# Side-chain changes in a minibinder against a UPF0102 protein

The target is UPF0102 protein SAMN04487977_10139, from Spirochaetota.

Target sequence: MNTKQIGDNGENRAVEYLISNGFAIIERNWRTKGGEVDIIAFKNDTIVFVEVKTLPNGTIDMIQRELNYQKRQRIIKTSKRFLLKHRQYSNSYIRFDVIVIDMPGLEPVYHIENAFTE

Starting binder sequence: MTIQERRRAALREAQRNFDQMQVMFLKLLLKIIEYREKQEGPLSEEEIEAIVRKTLAARERPSKYMRKVLGEN

Folding the sequences together gives this model.
């Protein structure tokens, strides 16, 4: 399985996980010039911007390097552009989550709720 | 807002972001220990210390605060 197939498999598993936990999936791979959000989901008046990381050889340090300050700022800016274009969510709570796939030492699909804030 | 006010705001934001990354690290470490205990039963203090030391050794530059909280000598 190549890198693209592994990433697509991880994202699909993350979507299945979110649906099974009562989230509605609003968008996948939402892109702007300044960034991308892997999954945008909704539950309980909360819009959730989700990054998916498939890390079969991963460590906590790798998760944190993937979520460095610059990356988090890009995700935040991209989420704000999404909200400007989708005003129906303007009064929703906003959350940034990470789903980790296949990392040794964690469940196969591990959901980090509130991974970071603005 | 003055330039210095902007700089102070940026510093507070950076300090807050640093704190949330340290909190995330600790939460994930505790989850790794919890998950292993779920699979293998209660871990001894030595086994927990070994997990902590391995996790810290994989980290390029852990803060002194994190080392102290995790019991690194």

All structures and outcomes described here are computed predictions, unverified by experiment.

## 1. Leu28Asp and Arg59Ser

With Leu28Asp and Arg59Ser in the binder, predicted binding is greatly impaired. Binder Leu28 originally nestles among target Ile60, Ile63, Tyr110 and Ile112, while Arg59 hydrogen-bonds to target Gln64. The variant cannot be reliably placed. A carboxylate probably suits this nonpolar patch poorly, although the loss of Arg59 may contribute. The starting sequence remains the working design.

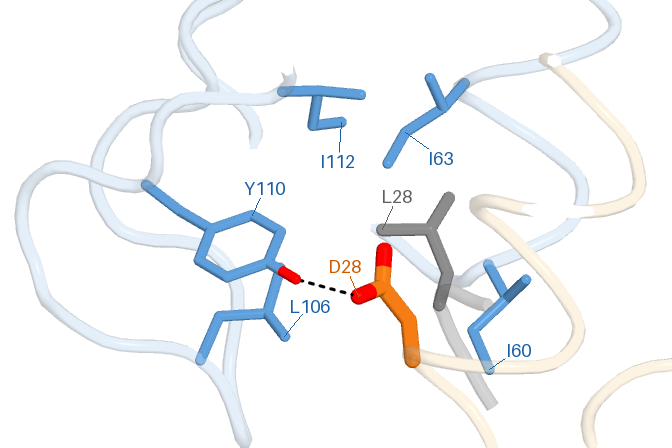
Leu28Asp is shown with the old side chain gray, the new one orange, and target Ile60, Ile63, Leu106, Tyr110 and Ile112 blue. The close-ups each come from a single predicted structure, whose polar contacts are dashed; only those that persist from model to model count as bonds in the text.

## 2. Phe25Trp and Ile32Tyr

When Phe25Trp and Ile32Tyr are introduced, the modelled complex is weaker. Both original side chains lie against target Ile60, with Phe25 also meeting target Gln64 and Ile32 meeting target Leu106. Larger rings may crowd this surface, but the variant has no dependable structure to confirm it.

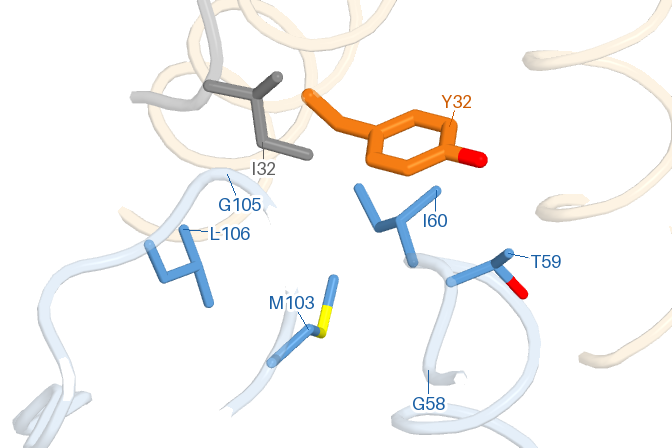
Ile32Tyr is shown near target Ile60, Met103, Gly105 and Leu106.

## 3. Phe25Val and Gln39Glu

The binder bearing Phe25Val and Gln39Glu is predicted to underperform the working design. Valine replaces a ring resting on target Ile60 and Gln64, and glutamate adds charge at a position without lasting target contact. The bound arrangement is uncertain, and neither change can be blamed alone.

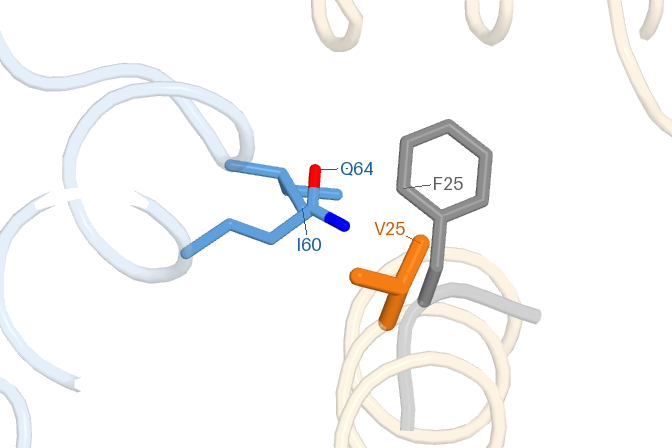
Phe25Val appears beside target Ile60 and Gln64.

## 4. Gln20Arg

Computed binding is impaired by Gln20Arg. Binder Gln20 lies against target Phe116 and hydrogen-bonds to the backbone of target Thr117. The variant settles into no clear binding mode, perhaps because the longer, charged arginine cannot reproduce the neutral amide's fit.

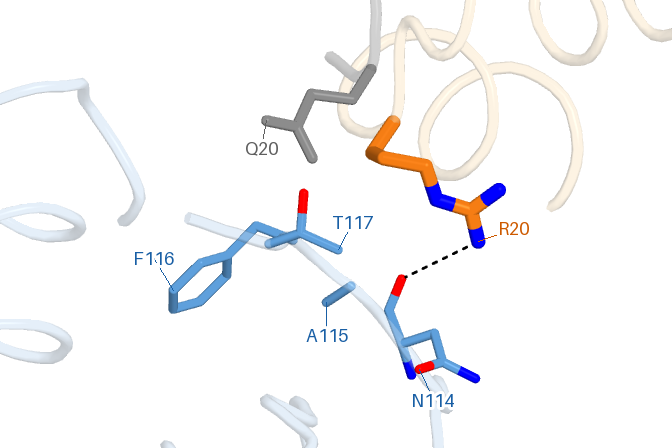
Gln20Arg is drawn with target Asn114, Ala115, Phe116 and Thr117.

## 5. Lys31His and Thr55Glu

When Lys31His and Thr55Glu are introduced, the predicted complex is much tighter. In the binder's second helix, His31 trades lysine's salt bridge with target Glu107 for a hydrogen bond, keeping contact with target Tyr110 but not Leu106. In the third helix, Thr55 only grazes target Ile60, whereas Glu55 lies along target Thr59 and Ile60 and hydrogen-bonds to the latter's backbone. Binder Ile32 and Ala58 also gain contact with target Gly105 and Thr59, respectively.

Glutamate's reach plausibly secures the third helix, though the two contributions cannot be separated. Both changes enter the working design.

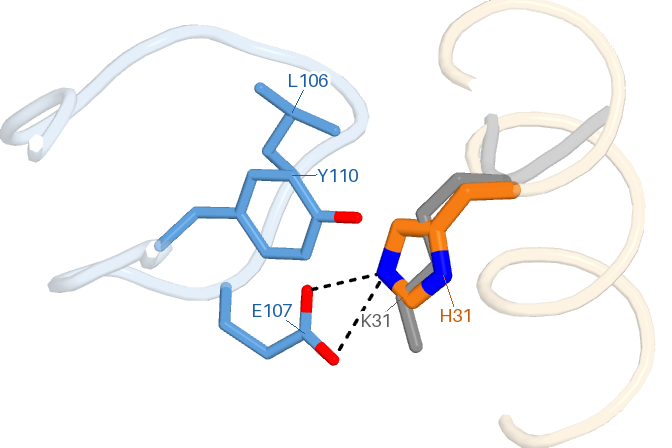
Lys31His is shown with target Leu106, Glu107 and Tyr110.

## 6. Phe18Gly

The binder bearing Phe18Gly is expected to perform much like the working design. Neither residue at this loop position steadily touches the target. Elsewhere, binder Glu13 and Asn17 leave target Tyr69, while gains include a salt bridge from binder Glu60 to target Arg65. These shifts may offset one another, and the change is not kept.

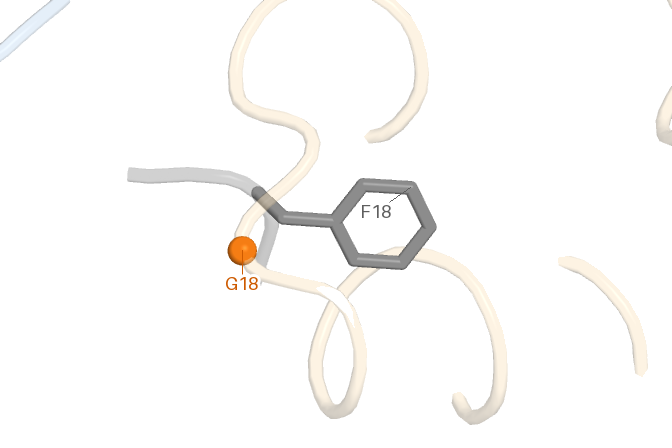
Phe18Gly is shown with the old binder overlaid on the new pose and no target residue near enough to draw.

## 7. Arg16Ser and Met24Leu

Predicted binding is essentially preserved under Arg16Ser and Met24Leu. Serine gives up arginine's hydrogen bond to the backbone of target Glu118, and leucine only skims the surface around target Gln64 and Ala115, where methionine rests. New contacts from binder Phe25, Leu28 and Leu29 may compensate. Neither change is carried forward.

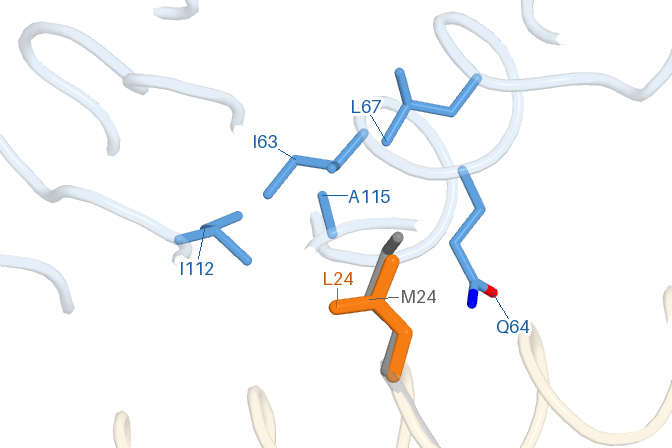
Met24Leu appears among target Ile63, Gln64, Leu67, Ile112 and Ala115.

## 8. Phe25Ile and Ile32Thr

With Phe25Ile and Ile32Thr introduced, the computed complex is much weaker. Both original residues touch target Ile60, and binder Ile32 also covers target Gly105 and Leu106. The smaller, polar threonine may cover this nonpolar surface poorly, but the changes are paired and the variant's placement is unreliable.

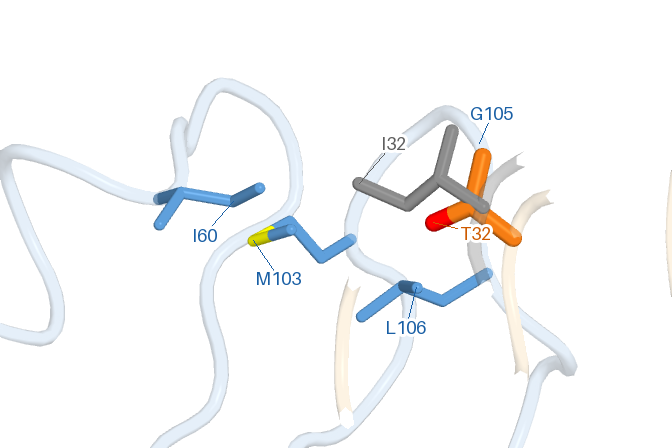
Ile32Thr is drawn beside target Ile60, Met103, Gly105 and Leu106.

## 9. Arg7Ala and Phe25Val

The binder bearing Arg7Ala and Phe25Val is predicted to outperform the working design. Binder position 7 has no lasting target contact in either form. Val25 keeps the contact with target Ile60 and adds target Gln64. Binder Met24 now reaches target Ile63 and Ile112, and binder Leu29 reaches target Ile60, although the first helix lets go of target Tyr69.

A smaller residue may let the second helix settle closer. However, Phe25Val also occurs in the weaker-ranked variant 3, so its companion change or the surrounding sequence evidently matters. Both changes join the working design.

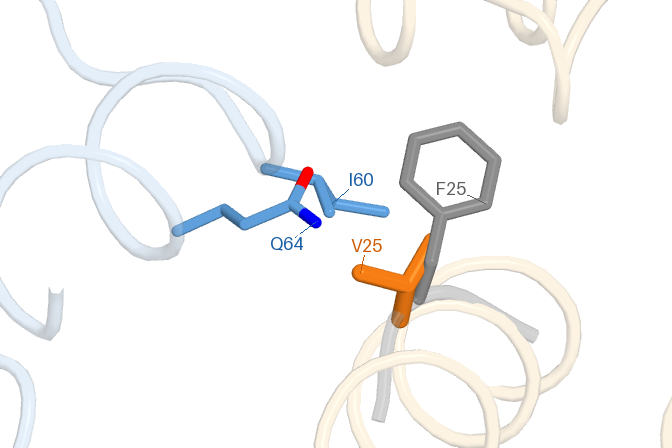
Phe25Val is shown against target Ile60 and Gln64.

## 10. Leu28Arg and Tyr65Ile

Modelled binding is severely impaired under Leu28Arg and Tyr65Ile. The binder sits differently: Arg28 abandons target Tyr110 and Ile112, lies against target Ile60, Gly105 and Leu106, and hydrogen-bonds to the backbone of target Pro104. Binder position 65 loses only a faint touch on target Gln64. As in variant 1, the leucine's site appears to resist charge.

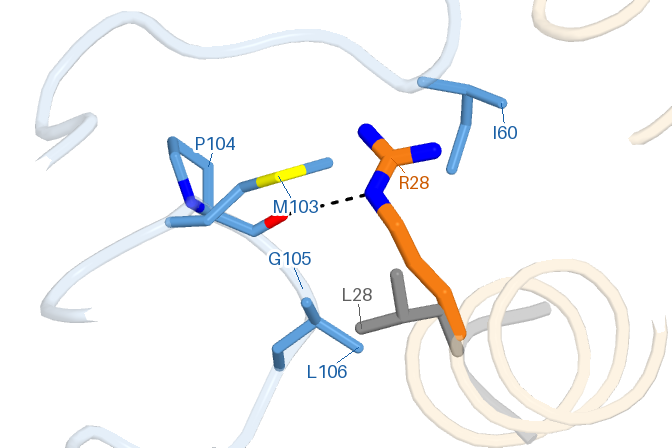
Leu28Arg is shown near target Ile60, Pro104, Gly105 and Leu106, with the old binder overlaid on the new pose.

## 11. Ile32Trp and Lys54Ile

When Ile32Trp and Lys54Ile are introduced, the complex is predicted to be weaker. Tryptophan gains a hydrogen bond to the backbone of target Gly105 but loses target Leu106, and binder position 54 gives up glancing contact with target Thr59 and Pro104. The new bond and contacts gained elsewhere apparently fail to make up the difference.

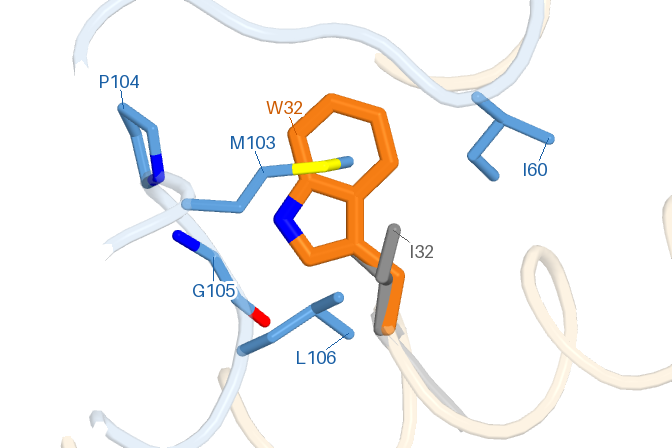
Ile32Trp appears with target Ile60, Gly105 and Leu106.

## 12. Glu55Tyr

The binder bearing Glu55Tyr falls short of the working design in the predictions. Binder Glu55 hydrogen-bonds to the backbone of target Ile60, and its own backbone pairs with that of target Ile60 and Asp61. Tyrosine still touches target Ile60 but turns toward target Met103 and bonds to the backbone of target Pro104. This single change suggests that the glutamate's backbone interactions are the more valuable.

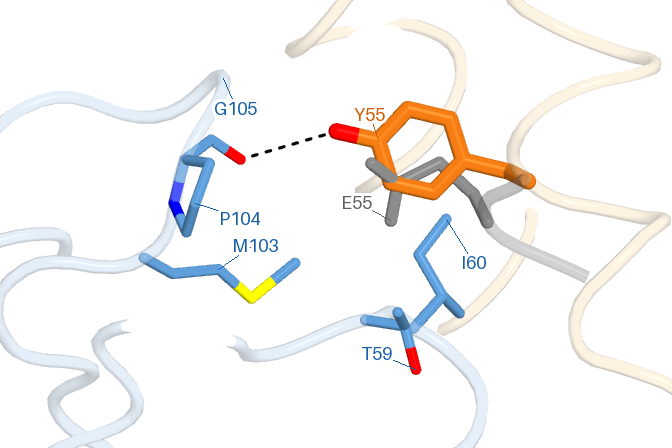
Glu55Tyr is drawn with target Thr59, Ile60, Met103 and Pro104.

## 13. Val25Leu and Leu28Gly

Under Val25Leu and Leu28Gly, predicted binding is greatly impaired. Gly28 merely brushes target Ile60 and Tyr110, and Leu25 retains only target Gln64. Binder Leu29 and Ile32 also lose target Ile60. Removing the side chain at position 28 probably leaves a hollow in the interface, though Leu25 may share responsibility.

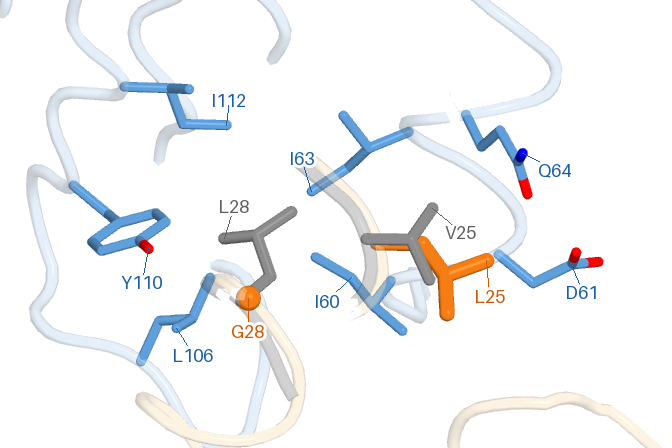
Leu28Gly and Val25Leu are shown with target Ile60, Ile63, Gln64, Tyr110 and Ile112.

## 14. Leu28Tyr and Leu29Phe

Introducing Leu28Tyr and Leu29Phe makes the modelled complex much weaker. Tyrosine exchanges target Tyr110 and Ile112 for target Met103 and Leu106, while phenylalanine finds no stable contact. Binder Val25 and Ile32 also come away from target Ile60. The rings seem too bulky for close seating, despite a new salt bridge from binder Arg59 to target Asp61.

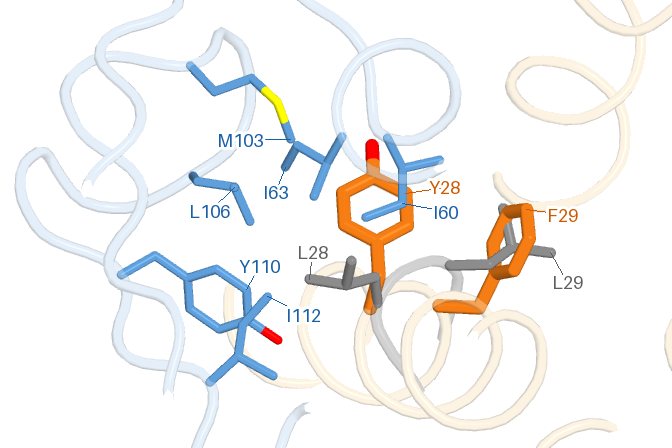
Leu28Tyr and Leu29Phe appear with target Ile60, Met103, Leu106, Tyr110 and Ile112.

## 15. Gln20Ile and Leu29Tyr

The binder bearing Gln20Ile and Leu29Tyr is expected to underperform the working design. Isoleucine keeps contact with target Phe116 but loses the hydrogen bond to target Thr117. Tyr29 still meets target Ile60, while binder Leu56 loses it and binder Glu55 loses its backbone bond to target Asp61. Together with variant 4, this suggests a role for the Gln20 amide.

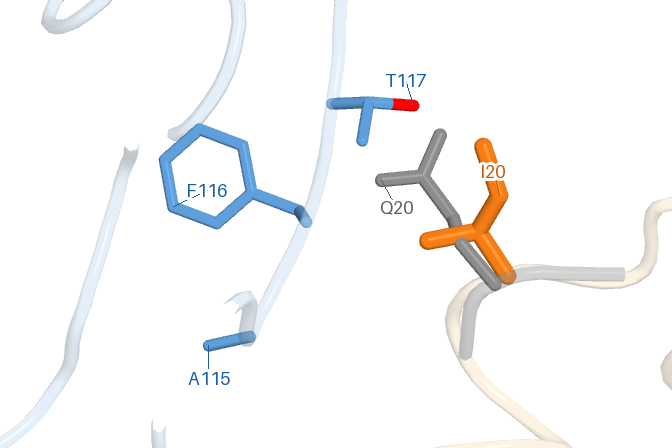
Gln20Ile is shown beside target Ala115, Phe116 and Thr117.

## 16. Arg59Met

Predicted binding is improved by Arg59Met. In the working design, this loop arginine has no persistent target contact, whereas methionine rests on target Ile60 and Asp61. Its flexible, nonpolar chain plausibly extends the cover over that isoleucine. Binder Gln22 gains a hydrogen bond to target Gln64 and binder Leu28 reaches target Ile63, although binder Met21 and Glu55 shed some contacts. The change is carried forward.

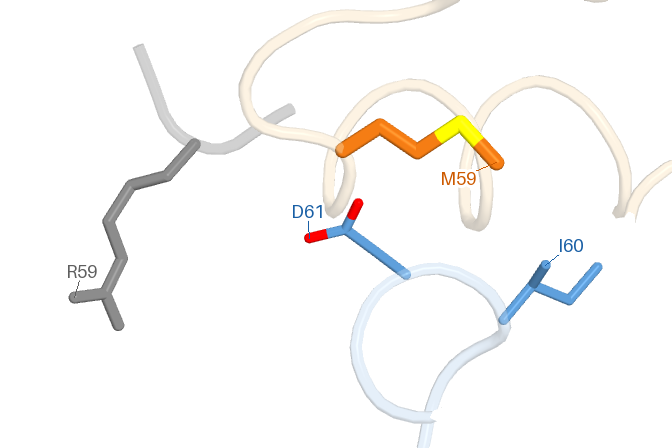
Arg59Met is shown by target Ile60 and Asp61, with the old binder overlaid on the new pose.

## 17. Leu28Phe and His31Phe

When Leu28Phe and His31Phe are introduced, the computed complex is much weaker. The binder shifts, placing Phe28 on target Thr59, Ile60 and Met103, and Phe31 on target Pro104 and Gly105. Both positions lose target Tyr110, and the hydrogen bond to target Glu107 disappears. Hydrophobicity without a matching shape appears insufficient.

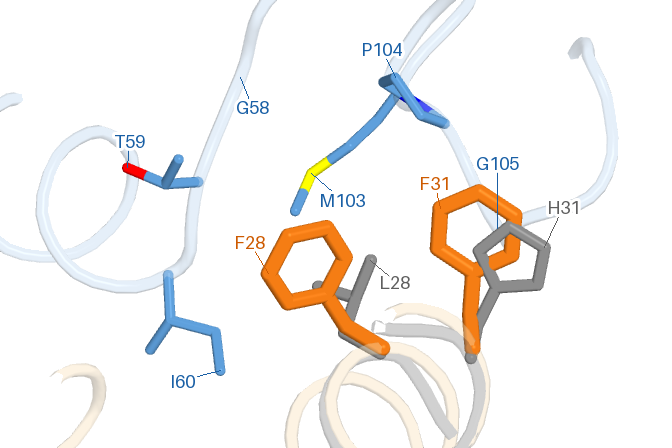
Leu28Phe and His31Phe appear near target Thr59, Ile60, Met103, Pro104 and Gly105, with the old binder overlaid on the new pose.

## 18. Tyr35Trp

The binder bearing Tyr35Trp is predicted to perform about like the working design. Either ring lies along target Leu106 and Glu107, although tryptophan misses target Gly105. This site seems to accept both aromatics, and Tyr35 stays.

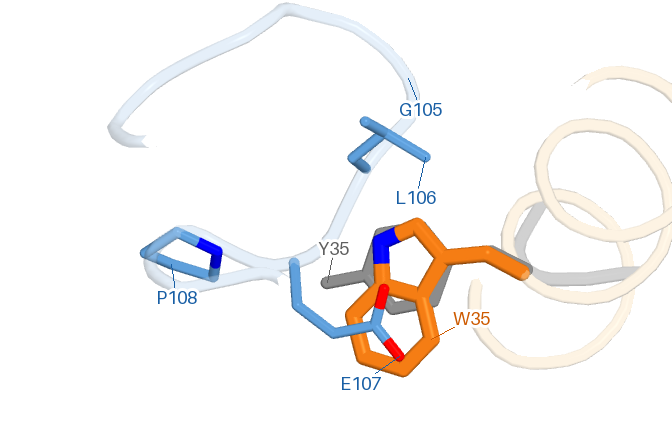
Tyr35Trp is drawn with target Gly105, Leu106, Glu107 and Pro108.

## What the target favors

The best design is variant 16, which carries Arg7Ala, Phe25Val, Lys31His, Thr55Glu and Arg59Met. It is predicted to bind far better than the starting design, and its interface is modelled with confidence.

Final binder sequence: MTIQERARAALREAQRNFDQMQVMVLKLLLHIIEYREKQEGPLSEEEIEAIVRKELAAMERPSKYMRKVLGEN

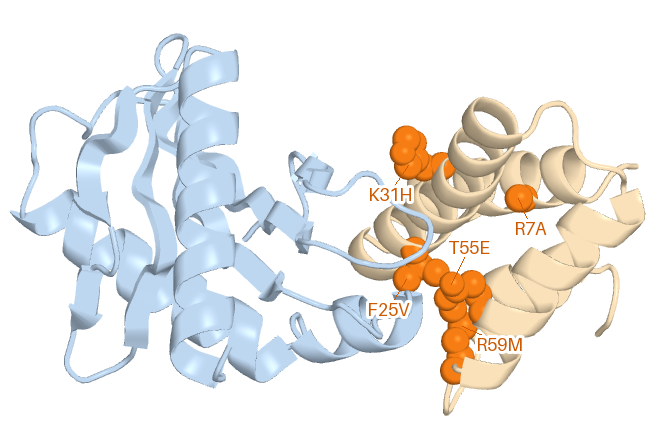
The final complex shows the target in pale blue and the binder in pale orange, with side chains that differ from the start as orange spheres.

The predictions favor an aliphatic surface wrapped around target Ile60. At its center, binder Leu28 also reaches target Ile63, Leu106, Tyr110 and Ile112. Binder Met24, Val25, Leu29, Ile32 and Met59 extend this nonpolar face, and a tyrosine or tryptophan at binder position 35 covers target Leu106 and Glu107.

Around this core, they favor well-placed hydrogen-bonding side chains: binder Gln20 for target Thr117, binder His31 for target Glu107, and binder Glu55 for the backbone of target Ile60.

Above all, they argue against charge, glycine or an aromatic ring at binder position 28, and they also disfavor threonine or large rings at position 32, although each of these is seen only alongside another change. Single changes argue against arginine at binder position 20 and tyrosine at position 55, where the favored glutamine and glutamate bond to the target's backbone.